The starting design is a nanobody that sits against a largely helical surface of its target, a terminase (possibly just one domain of it), and touches it with all three CDR loops.

Target sequence: MAIKKELTKEERVKKEINRLKRIYKDMPKDTLLVVEGLIVEAADLRVRLEDIRKDLDENGYDEMFSQSENQDPYERERPQARRYISMNKNYQSIMKQLGDYVPKIPPEPKKKSDGFDEFVMDR

Starting nanobody: QVQLQESGGGLVQAGGSLRLSCAASGGAPSLYDMGWFRQAPGKEREFVAASDWSGGSTYYADSVRGRFTISRDNAKNTVYLEMNSLKPEDTAVYYCAAIAFMPPPYPTVDNVNFWGQGTQVTVSS

Here is the predicted structure of the unmutated complex.
């Protein structure tokens, strides 16, 4: 930490965008055009979720709170915990959409076959 | 849709070691954080270990910390659980799990997007 410069949030998002683009690098051009926006959204959300995870890991989900100095404090959920839940839902949706653009069966243990997958069973 | 296939389970004596593997295929497995859960007879499925997609953040249940190591080979889309110093209470069906985002402090069954079929680990005295 003190020896190395930490990446900015923008740099971390760019790094995640590049990672996601690598996953989709072999997709047809039409697919890449469609997923580009999803990749940017997913990268931004991933970085924000990682920051919230670190905060929750270090500081917990709950805090002591009182509405005034004259009231006894009570435990309540930190706003970051609520933010995590909402952002995670959005991330889940984007991840599902990204997953829908990937071929169902990887080509690699199978040799290319002319559209019929099995020798006999084709279906 | 990600498909998960566990292997490496079996019978082992207490104090022994075993390595579980989970091969992921279909979808884009490298999008997901990965983990292991287990379910002993008569108990609920519980968290064992998890790793984010990069392997940089790992989490362990207290009962296995120091004895189990999770690792990931993204080139092979495979997640491993190295289990050392096994105890009879480690006997369970072990499930591989894919998780869109590994939550703090650790994932629960409700966070899992895809499950494997499970592999039996039996530790005898």
């Amino acid at each position: 930490m003190a020896i190395k410069k930490e990446l900015t949030k923008e740099e971390r998002v760019k790094k995640e965008i590049n990672r996601l683009k690598r996953i989709y690098k072999d997709m047809p051009k039409d697919t890449l055009l469609v997923v580009e926006g999803l990749i940017v959204e997913a990268a931004d959300l991933r970085v924000r979720l990682e920051d919230i995870r670190k905060d929750l890991d270090e500081n917990g989900y709950d805090e002591m709170f009182s509405q005034s100095e004259n009231q006894d404090p009570y435990e309540r959920e930190r706003p970051q915990a609520r933010r995590y839940i909402s952002m995670n839902k959005n991330y889940q949706s984007i991840m599902k959409q990204l997953g829908d653009y990937v071929p169902k069966i990887p080509p690699e243990p199978k040799k290319k076959s002319d559209g019929f997958d099995e020798f006999v069973m084709d279906r | 849709q990600v498909q998960l296939q566990e292997s490496g389970g079996g019978l082992v004596q207490a104090g022994g070691s075993l390595r579980l593997s989970c091969a992921a295929s279909g979808g884009a497995p490298s999008l997901y954080d990965m983990g292991w859960f287990r379910q002993a007879p008569g108990k609920e499925r519980e968290f064992v270990a998890a790793s984010d997609w990069s392997g940089g953040s790992t989490y362990y249940a207290d009962s296995v910390r120091g004895r189990f190591t999770i690792s990931r080979d993204n080139a092979k889309n495979t997640v491993y659980l190295e289990m050392n110093s096994l105890k009879p209470e480690d006997t369970a069906v072990y499930y591989c799990a894919a998780i869109a985002f590994m939550p703090p402090p650790y994932p629960t069954v409700d966070n899992v997007n895809f499950w494997g079929q499970g592999t039996q680990v039996t530790v005898s005295s």

Residues are numbered sequentially along each chain, without an antibody numbering scheme. In the binder's CDR3, Phe101 lies among target Arg46, Leu49, Glu50, Arg53, Tyr84 and Tyr91, while Pro104 rests against target Arg53, Leu56, Tyr61 and Tyr84. In CDR1, Leu31 and Tyr32 cover target Met95, and Asp33 forms a salt bridge with target Arg46. From CDR2, Trp53 leans on target Arg19.

Every structure and outcome here is a computer model's prediction, and none has been measured. Each trial edits the best design so far, called the reference, and is compared with it.

What happens when D110S removes a negative charge from CDR3? The variant scores about level with the reference. Neither aspartate nor serine makes lasting contact with the target here, so the charge appears to matter little to the interface. The edit is not kept.

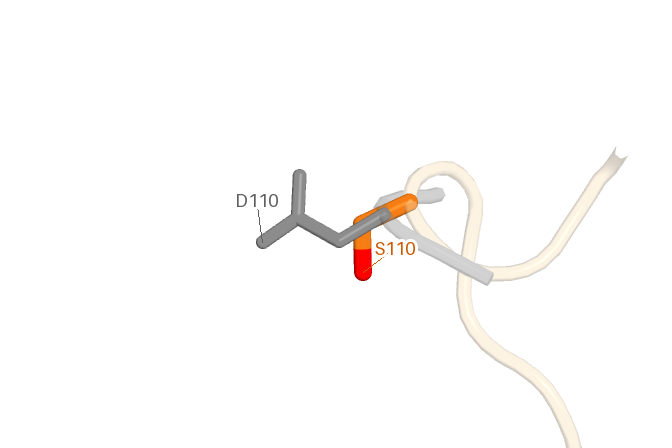
D110S, with the old side chain gray and the new one orange; target residues, blue in these close-ups, are too distant to be drawn here. Only one of the repeated predictions is pictured each time, with dashes for its possible hydrogen bonds; the discussion ignores those that don't recur across predictions.

How does W53Q, trading an aromatic ring in CDR2 for an amide, fare? It brings a predicted gain and becomes the reference. Tryptophan only lay against target Arg19, whereas glutamine lies against Arg19 and Arg46 and hydrogen-bonds to both and to Glu16. An amide can donate and accept hydrogen bonds, which probably suits this patch of mixed charge. Meanwhile, binder Asp33 replaces Asp52 as the salt-bridge partner of target Arg53, and binder Tyr59 loses its hold on target Asp57.

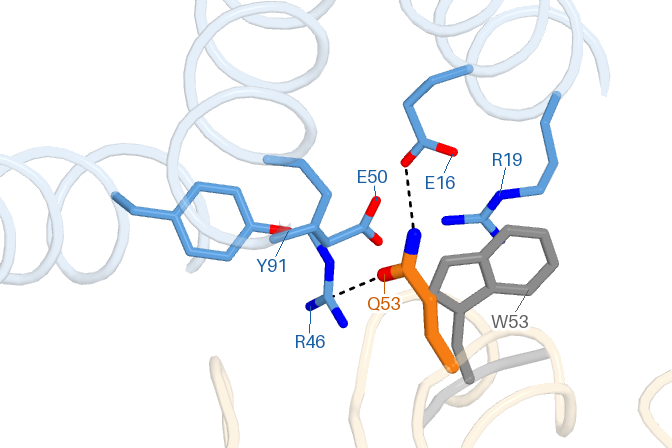
W53Q with target Glu16, Arg19, Arg46, Glu50 and Tyr91.

What if L31Y adds a ring to CDR1 while F101L removes one from CDR3? The pair scores far below the reference. Binder Leu31 had touched target Ile23 and Met95, and Phe101 had filled the middle of the site. The variant cannot be placed reliably, so its contacts are unknown and the edits' effects cannot be separated.

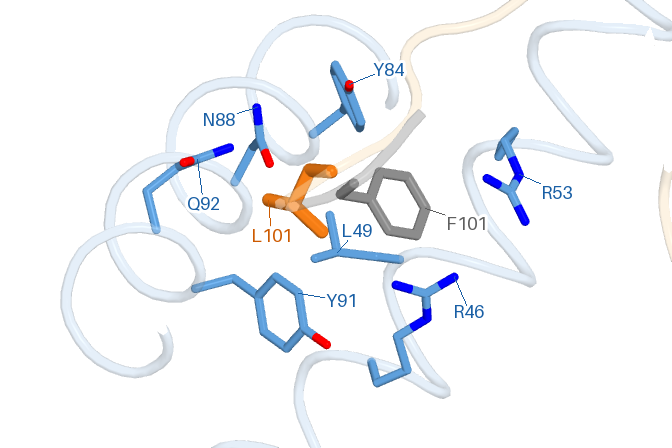
F101L laid onto the earlier design's pose, near target Arg46, Leu49, Tyr84 and Tyr91.

Does S30D together with P104A help or hurt? The predicted loss is large. The nanobody sits differently, with Asp30 pairing with target Arg22, where Ser30 had a backbone hydrogen bond to target Arg19. Ala104 only grazes the target, giving up proline's snug seat and its backbone bond to target Tyr61. A new salt bridge need not make up for a rearranged interface.

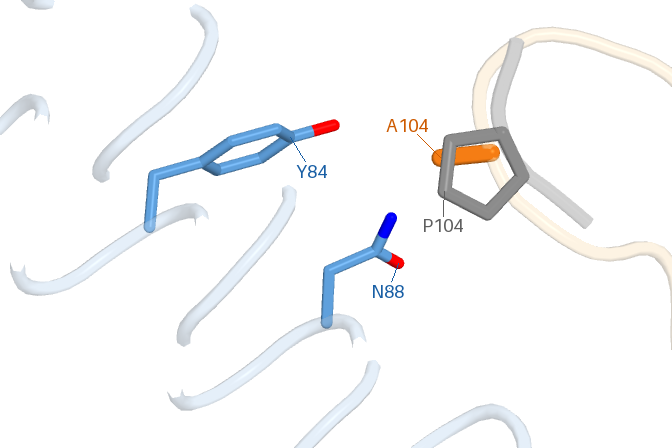
P104A with target Tyr84 and Asn88, the old binder laid onto the new pose.

What comes of introducing two aromatics through A28F and Q53W? They are predicted to weaken binding greatly. Phe28 settles against target Ile23, Tyr24, Val102 and Pro103, a patch alanine scarcely reached. But Trp53 forfeits glutamine's hydrogen bonds, the binder shifts, and its Leu31 leaves target Met95. Those losses seem to outweigh the added hydrophobic contact.

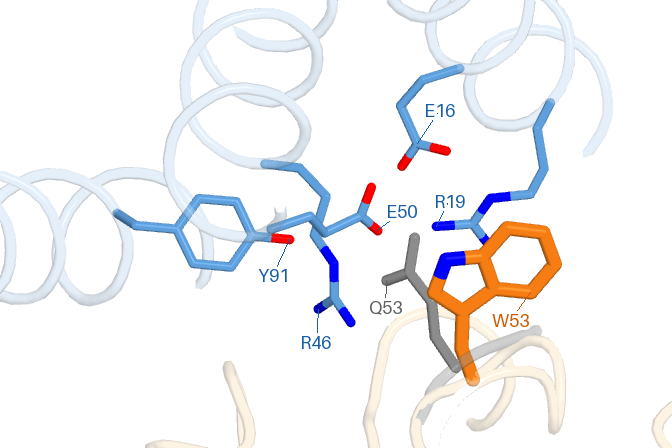
Q53W beside target Glu16, Arg19, Arg46, Glu50 and Tyr91.

How do Y32R and Y59W perform together? They score far below the reference. Binder Tyr32 had covered target Met95, and Tyr59 had skimmed target Arg53 and Asp57. Charged arginine may be a poor partner for methionine, but with two edits and no dependable structure, that remains a guess.

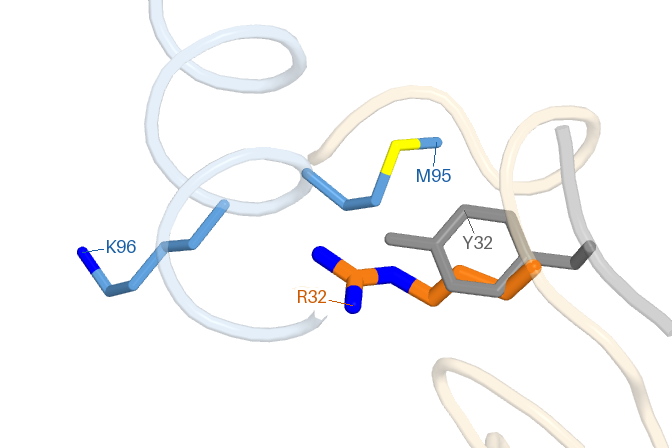
Y32R with target Met95 and Lys96.

What does F101L do by itself? It causes a large predicted loss. Leucine keeps target Leu49 and Tyr91 and reaches Asn88, but gives up Arg46, Glu50, Arg53 and Tyr84. The binder moves, and its Tyr32, Asp33 and Gln53 each lose a contact. Hydrophobicity alone appears insufficient: this site seems to need the breadth of a flat ring.

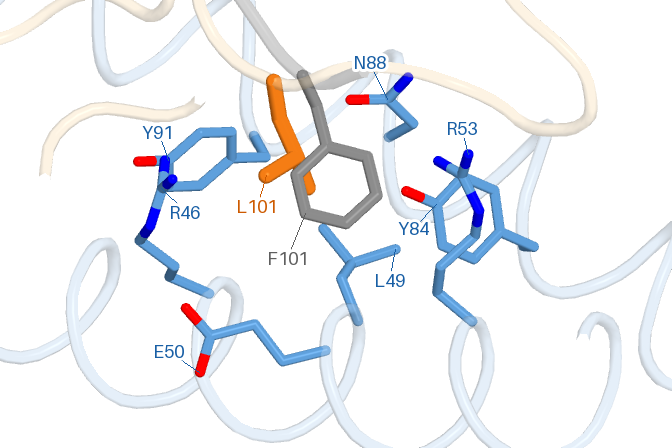
F101L among target Arg46, Leu49, Glu50, Arg53, Tyr84, Asn88 and Tyr91.

What follows when G27F gives a CDR1 glycine a large side chain? The variant scores below the reference. Glycine had brushed target Gly99 and Val102, and phenylalanine finds no stable partner. Binder Ala28 gains contact with target Val102, but Tyr32 and Ala100 lose target Met95, and Pro104 loses target Tyr84. Glycine's flexibility may help the loops settle.

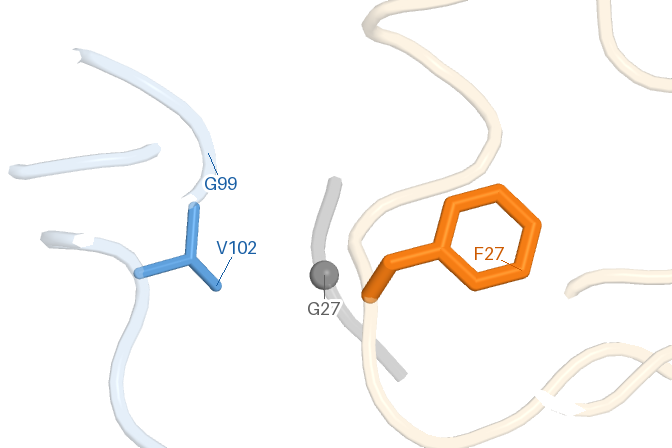
G27F with target Gly99 and Val102.

Where does Y59W lead when paired with Y106P? The pair is predicted to strengthen binding, and both edits enter the reference. Trp59 lies against target Arg53, which tyrosine only skimmed, and a broad ring is a plausible partner for arginine's flat charged group. Binder position 106 has no lasting target contact before or after, though proline might stiffen CDR3. Neither edit can take sole credit. The gain comes despite losing the bridge from Asp33 to target Arg53 and the backbone bond from Pro104 to target Tyr61.

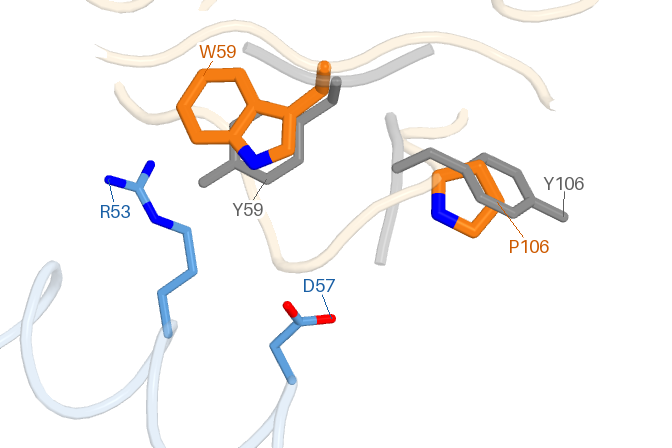
Y59W and Y106P, with target Arg53 and Asp57.

What if P29F removes one proline and M102P introduces another? The result is a large predicted loss. Binder position 29 stays clear of the target, while Pro102 lacks methionine's backbone hydrogen bond to target Arg53. The binder slides and makes new hydrogen bonds, but Trp59 leaves target Arg53, and Gln53 and Ala100 lose contacts with target Arg46. Either edit could have reshaped its loop.

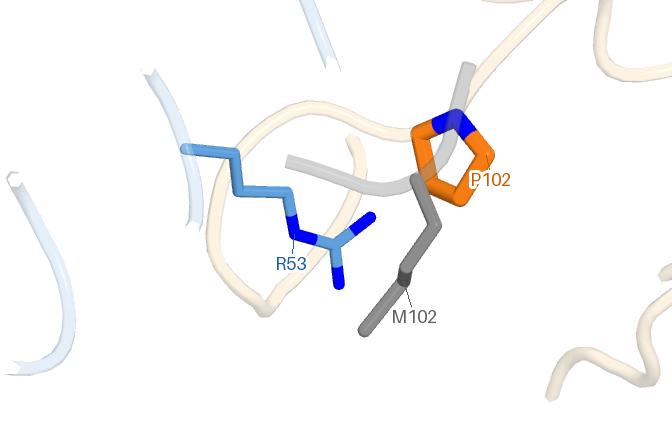
M102P beside target Arg53.

How does the nanobody respond to Y32L alone? It scores far below the reference. Tyrosine had rested on target Met95, and the leucine variant has no trustworthy placement to compare. Aromatic rings often pair well with methionine's sulfur, which may explain why another hydrophobic side chain is not enough.

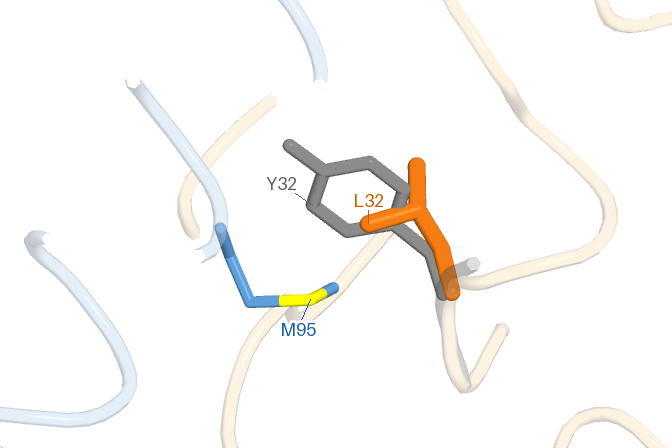
Y32L laid onto the earlier design's pose, with target Met95.

What does D110S do in the present reference? Predicted binding is essentially unchanged. Binder Pro105 gains contact with target Asp57, but position 110 still has no steady partner with either side chain. The reference keeps its aspartate.

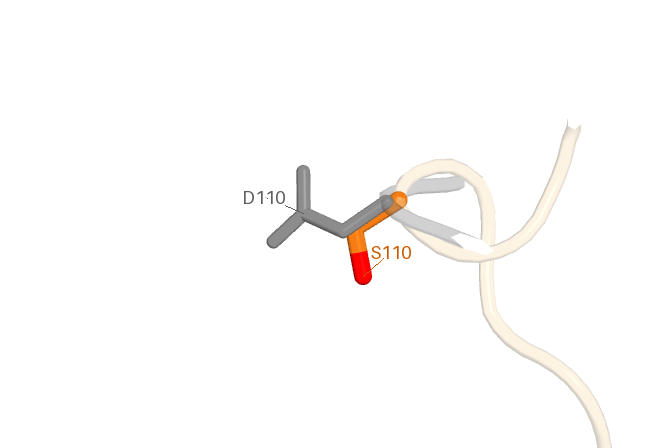
D110S, with no target residue near enough to draw.

What is the effect of combining G55W with F101L? Binding is predicted to weaken sharply. Trp55 reaches target Arg46 and Glu50, where glycine had no lasting contact, but the binder shifts and Leu101 ends up at target Leu98, away from phenylalanine's seat. Binder Tyr32 and Ala100 also leave target Met95. New polar contacts from CDR2 apparently cannot make up the difference.

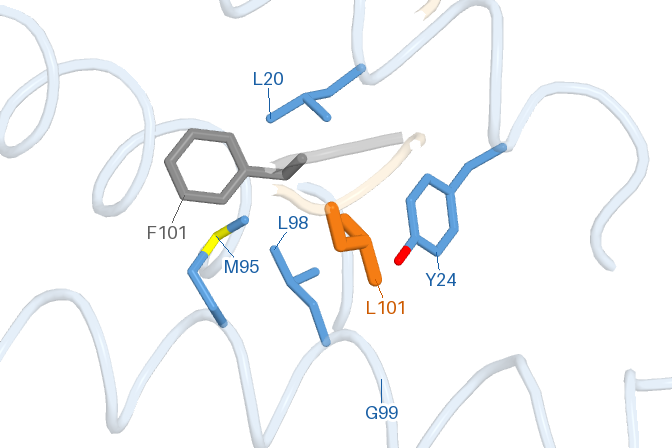
F101L with target Leu20, Tyr24, Met95, Leu98 and Gly99, the old binder laid onto the new pose.

How does P103M, a flexible side chain in the middle of CDR3, turn out? It scores far below the reference. Methionine presses against target Tyr84, which proline only grazed, and binder Pro104 trades target Leu56 for Asp57. These modest changes do not explain so large a loss; proline may matter for the loop's shape.

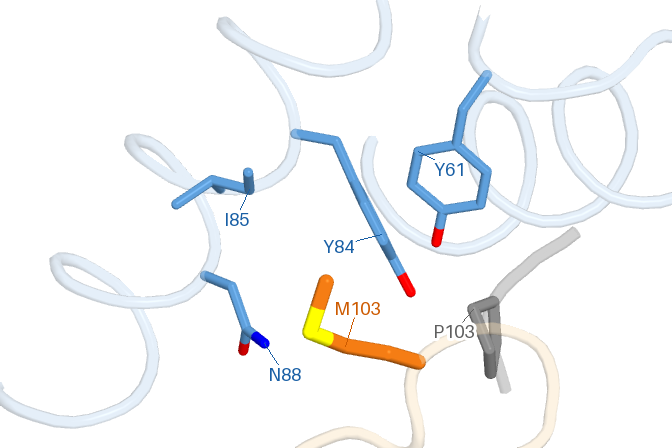
P103M with target Tyr61, Tyr84, Ile85 and Asn88.

What happens with the polar pair G27S and P105E? There is a large predicted loss. Both original residues touched the target only lightly. Glu105 now hydrogen-bonds to target Tyr84 and Asn88, and Ser27 brushes target Asp26, but the nanobody has adopted another orientation. The new bonds seem to come at the expense of the earlier fit.

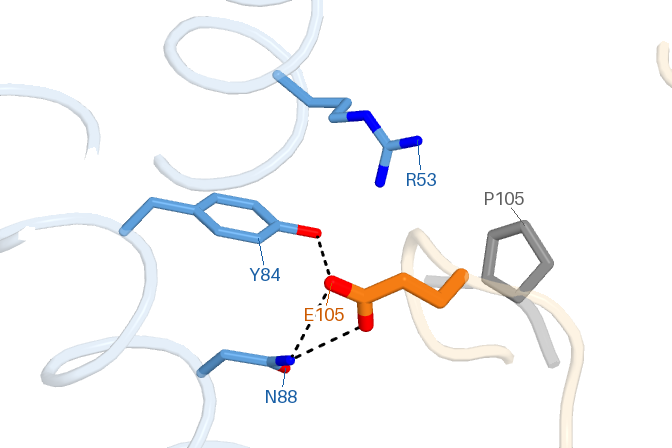
P105E with target Arg53, Tyr84 and Asn88, the old binder laid onto the new pose.

What about a charge reversal, D33K, alongside P104S? The variant scores far below the reference. No reliable arrangement emerges, so only the old contacts offer clues. Lysine would put a positive charge where Asp33 paired with target Arg46, and serine would offer less nonpolar surface to target Leu56, Tyr61 and Tyr84. Either could be costly.

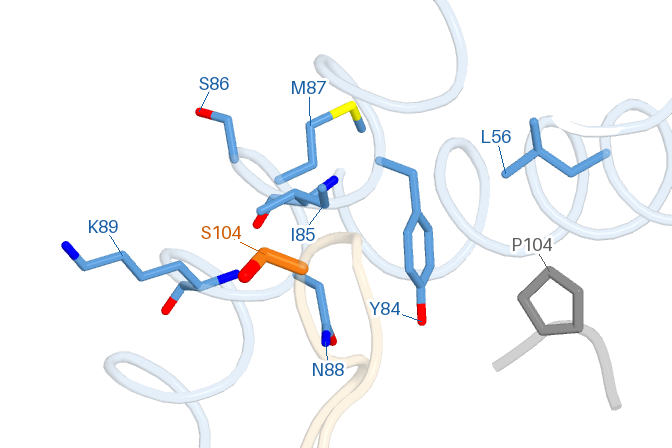
P104S laid onto the earlier design's pose, near target Leu56, Tyr84 and Asn88.

How does enlarging a CDR3 side chain through M102W play out? It is predicted to weaken binding greatly. The backbone hydrogen bond to target Arg53 survives, yet binder Tyr32 loses target Met95 and Pro104 loses target Leu56. The local contact does not account for the result, though the bulk may disturb how the loops fit together.

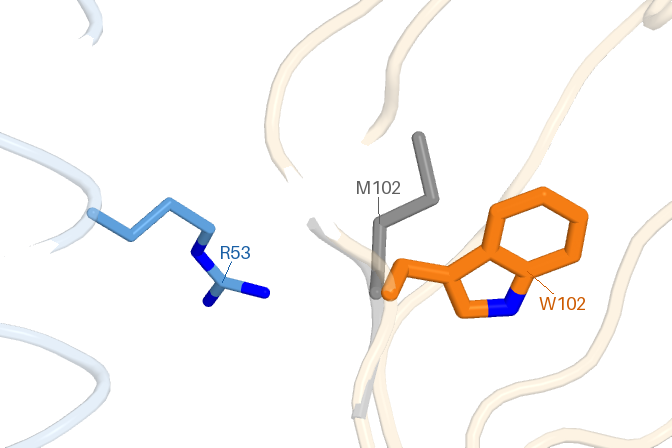
M102W beside target Arg53.

What do Q53W and P104I yield together? They give a large predicted loss. Trp53 keeps target Arg19 but drops glutamine's contacts with Arg46. Ile104 holds target Leu56 and Tyr61 and adds Asp57, while losing Arg53 and Tyr84, and the binder shifts. This fits the earlier preference for glutamine, although isoleucine's share is unknown.

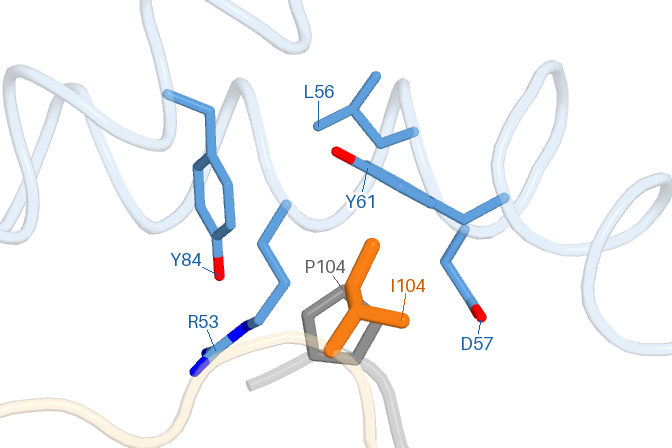
P104I among target Arg53, Leu56, Asp57, Tyr61 and Tyr84.

The best design overall carries W53Q, Y59W and Y106P. It scores above the starting nanobody, and its interface is predicted with confidence.

Final sequence: QVQLQESGGGLVQAGGSLRLSCAASGGAPSLYDMGWFRQAPGKEREFVAASDQSGGSTWYADSVRGRFTISRDNAKNTVYLEMNSLKPEDTAVYYCAAIAFMPPPPPTVDNVNFWGQGTQVTVSS

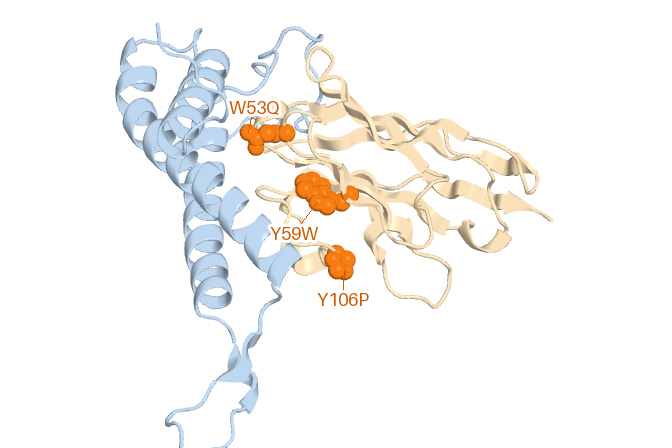
The final complex, with the target pale blue, the binder pale orange and the side chains changed by W53Q, Y59W and Y106P as orange spheres.

For this target, the predictions favor a binder with aromatic rings at two positions: Phe101, in the site lined by target Leu49, Tyr84 and Tyr91, and Tyr32, over target Met95. Leucine substitutes poorly at both. Facing target Arg19 and Arg46, they prefer hydrogen-bonding glutamine to tryptophan at binder position 53. Trp59, against target Arg53, is favored in combination with binder Pro106. The acidic Asp33 beside target Arg46 and the compact Pro104 beside target Leu56 and Tyr61 also look worth keeping, although both were changed only in paired edits.

The predictions argue against adding bulk at binder Gly27 or Met102 and against replacing its Pro103 with methionine, even though these side chains contribute little direct contact. Binder position 110 tolerates either aspartate or serine. Above all, they favor improving contacts within the existing fit: every variant that shifts or reorients the nanobody scores far below its reference, whatever new contacts it makes.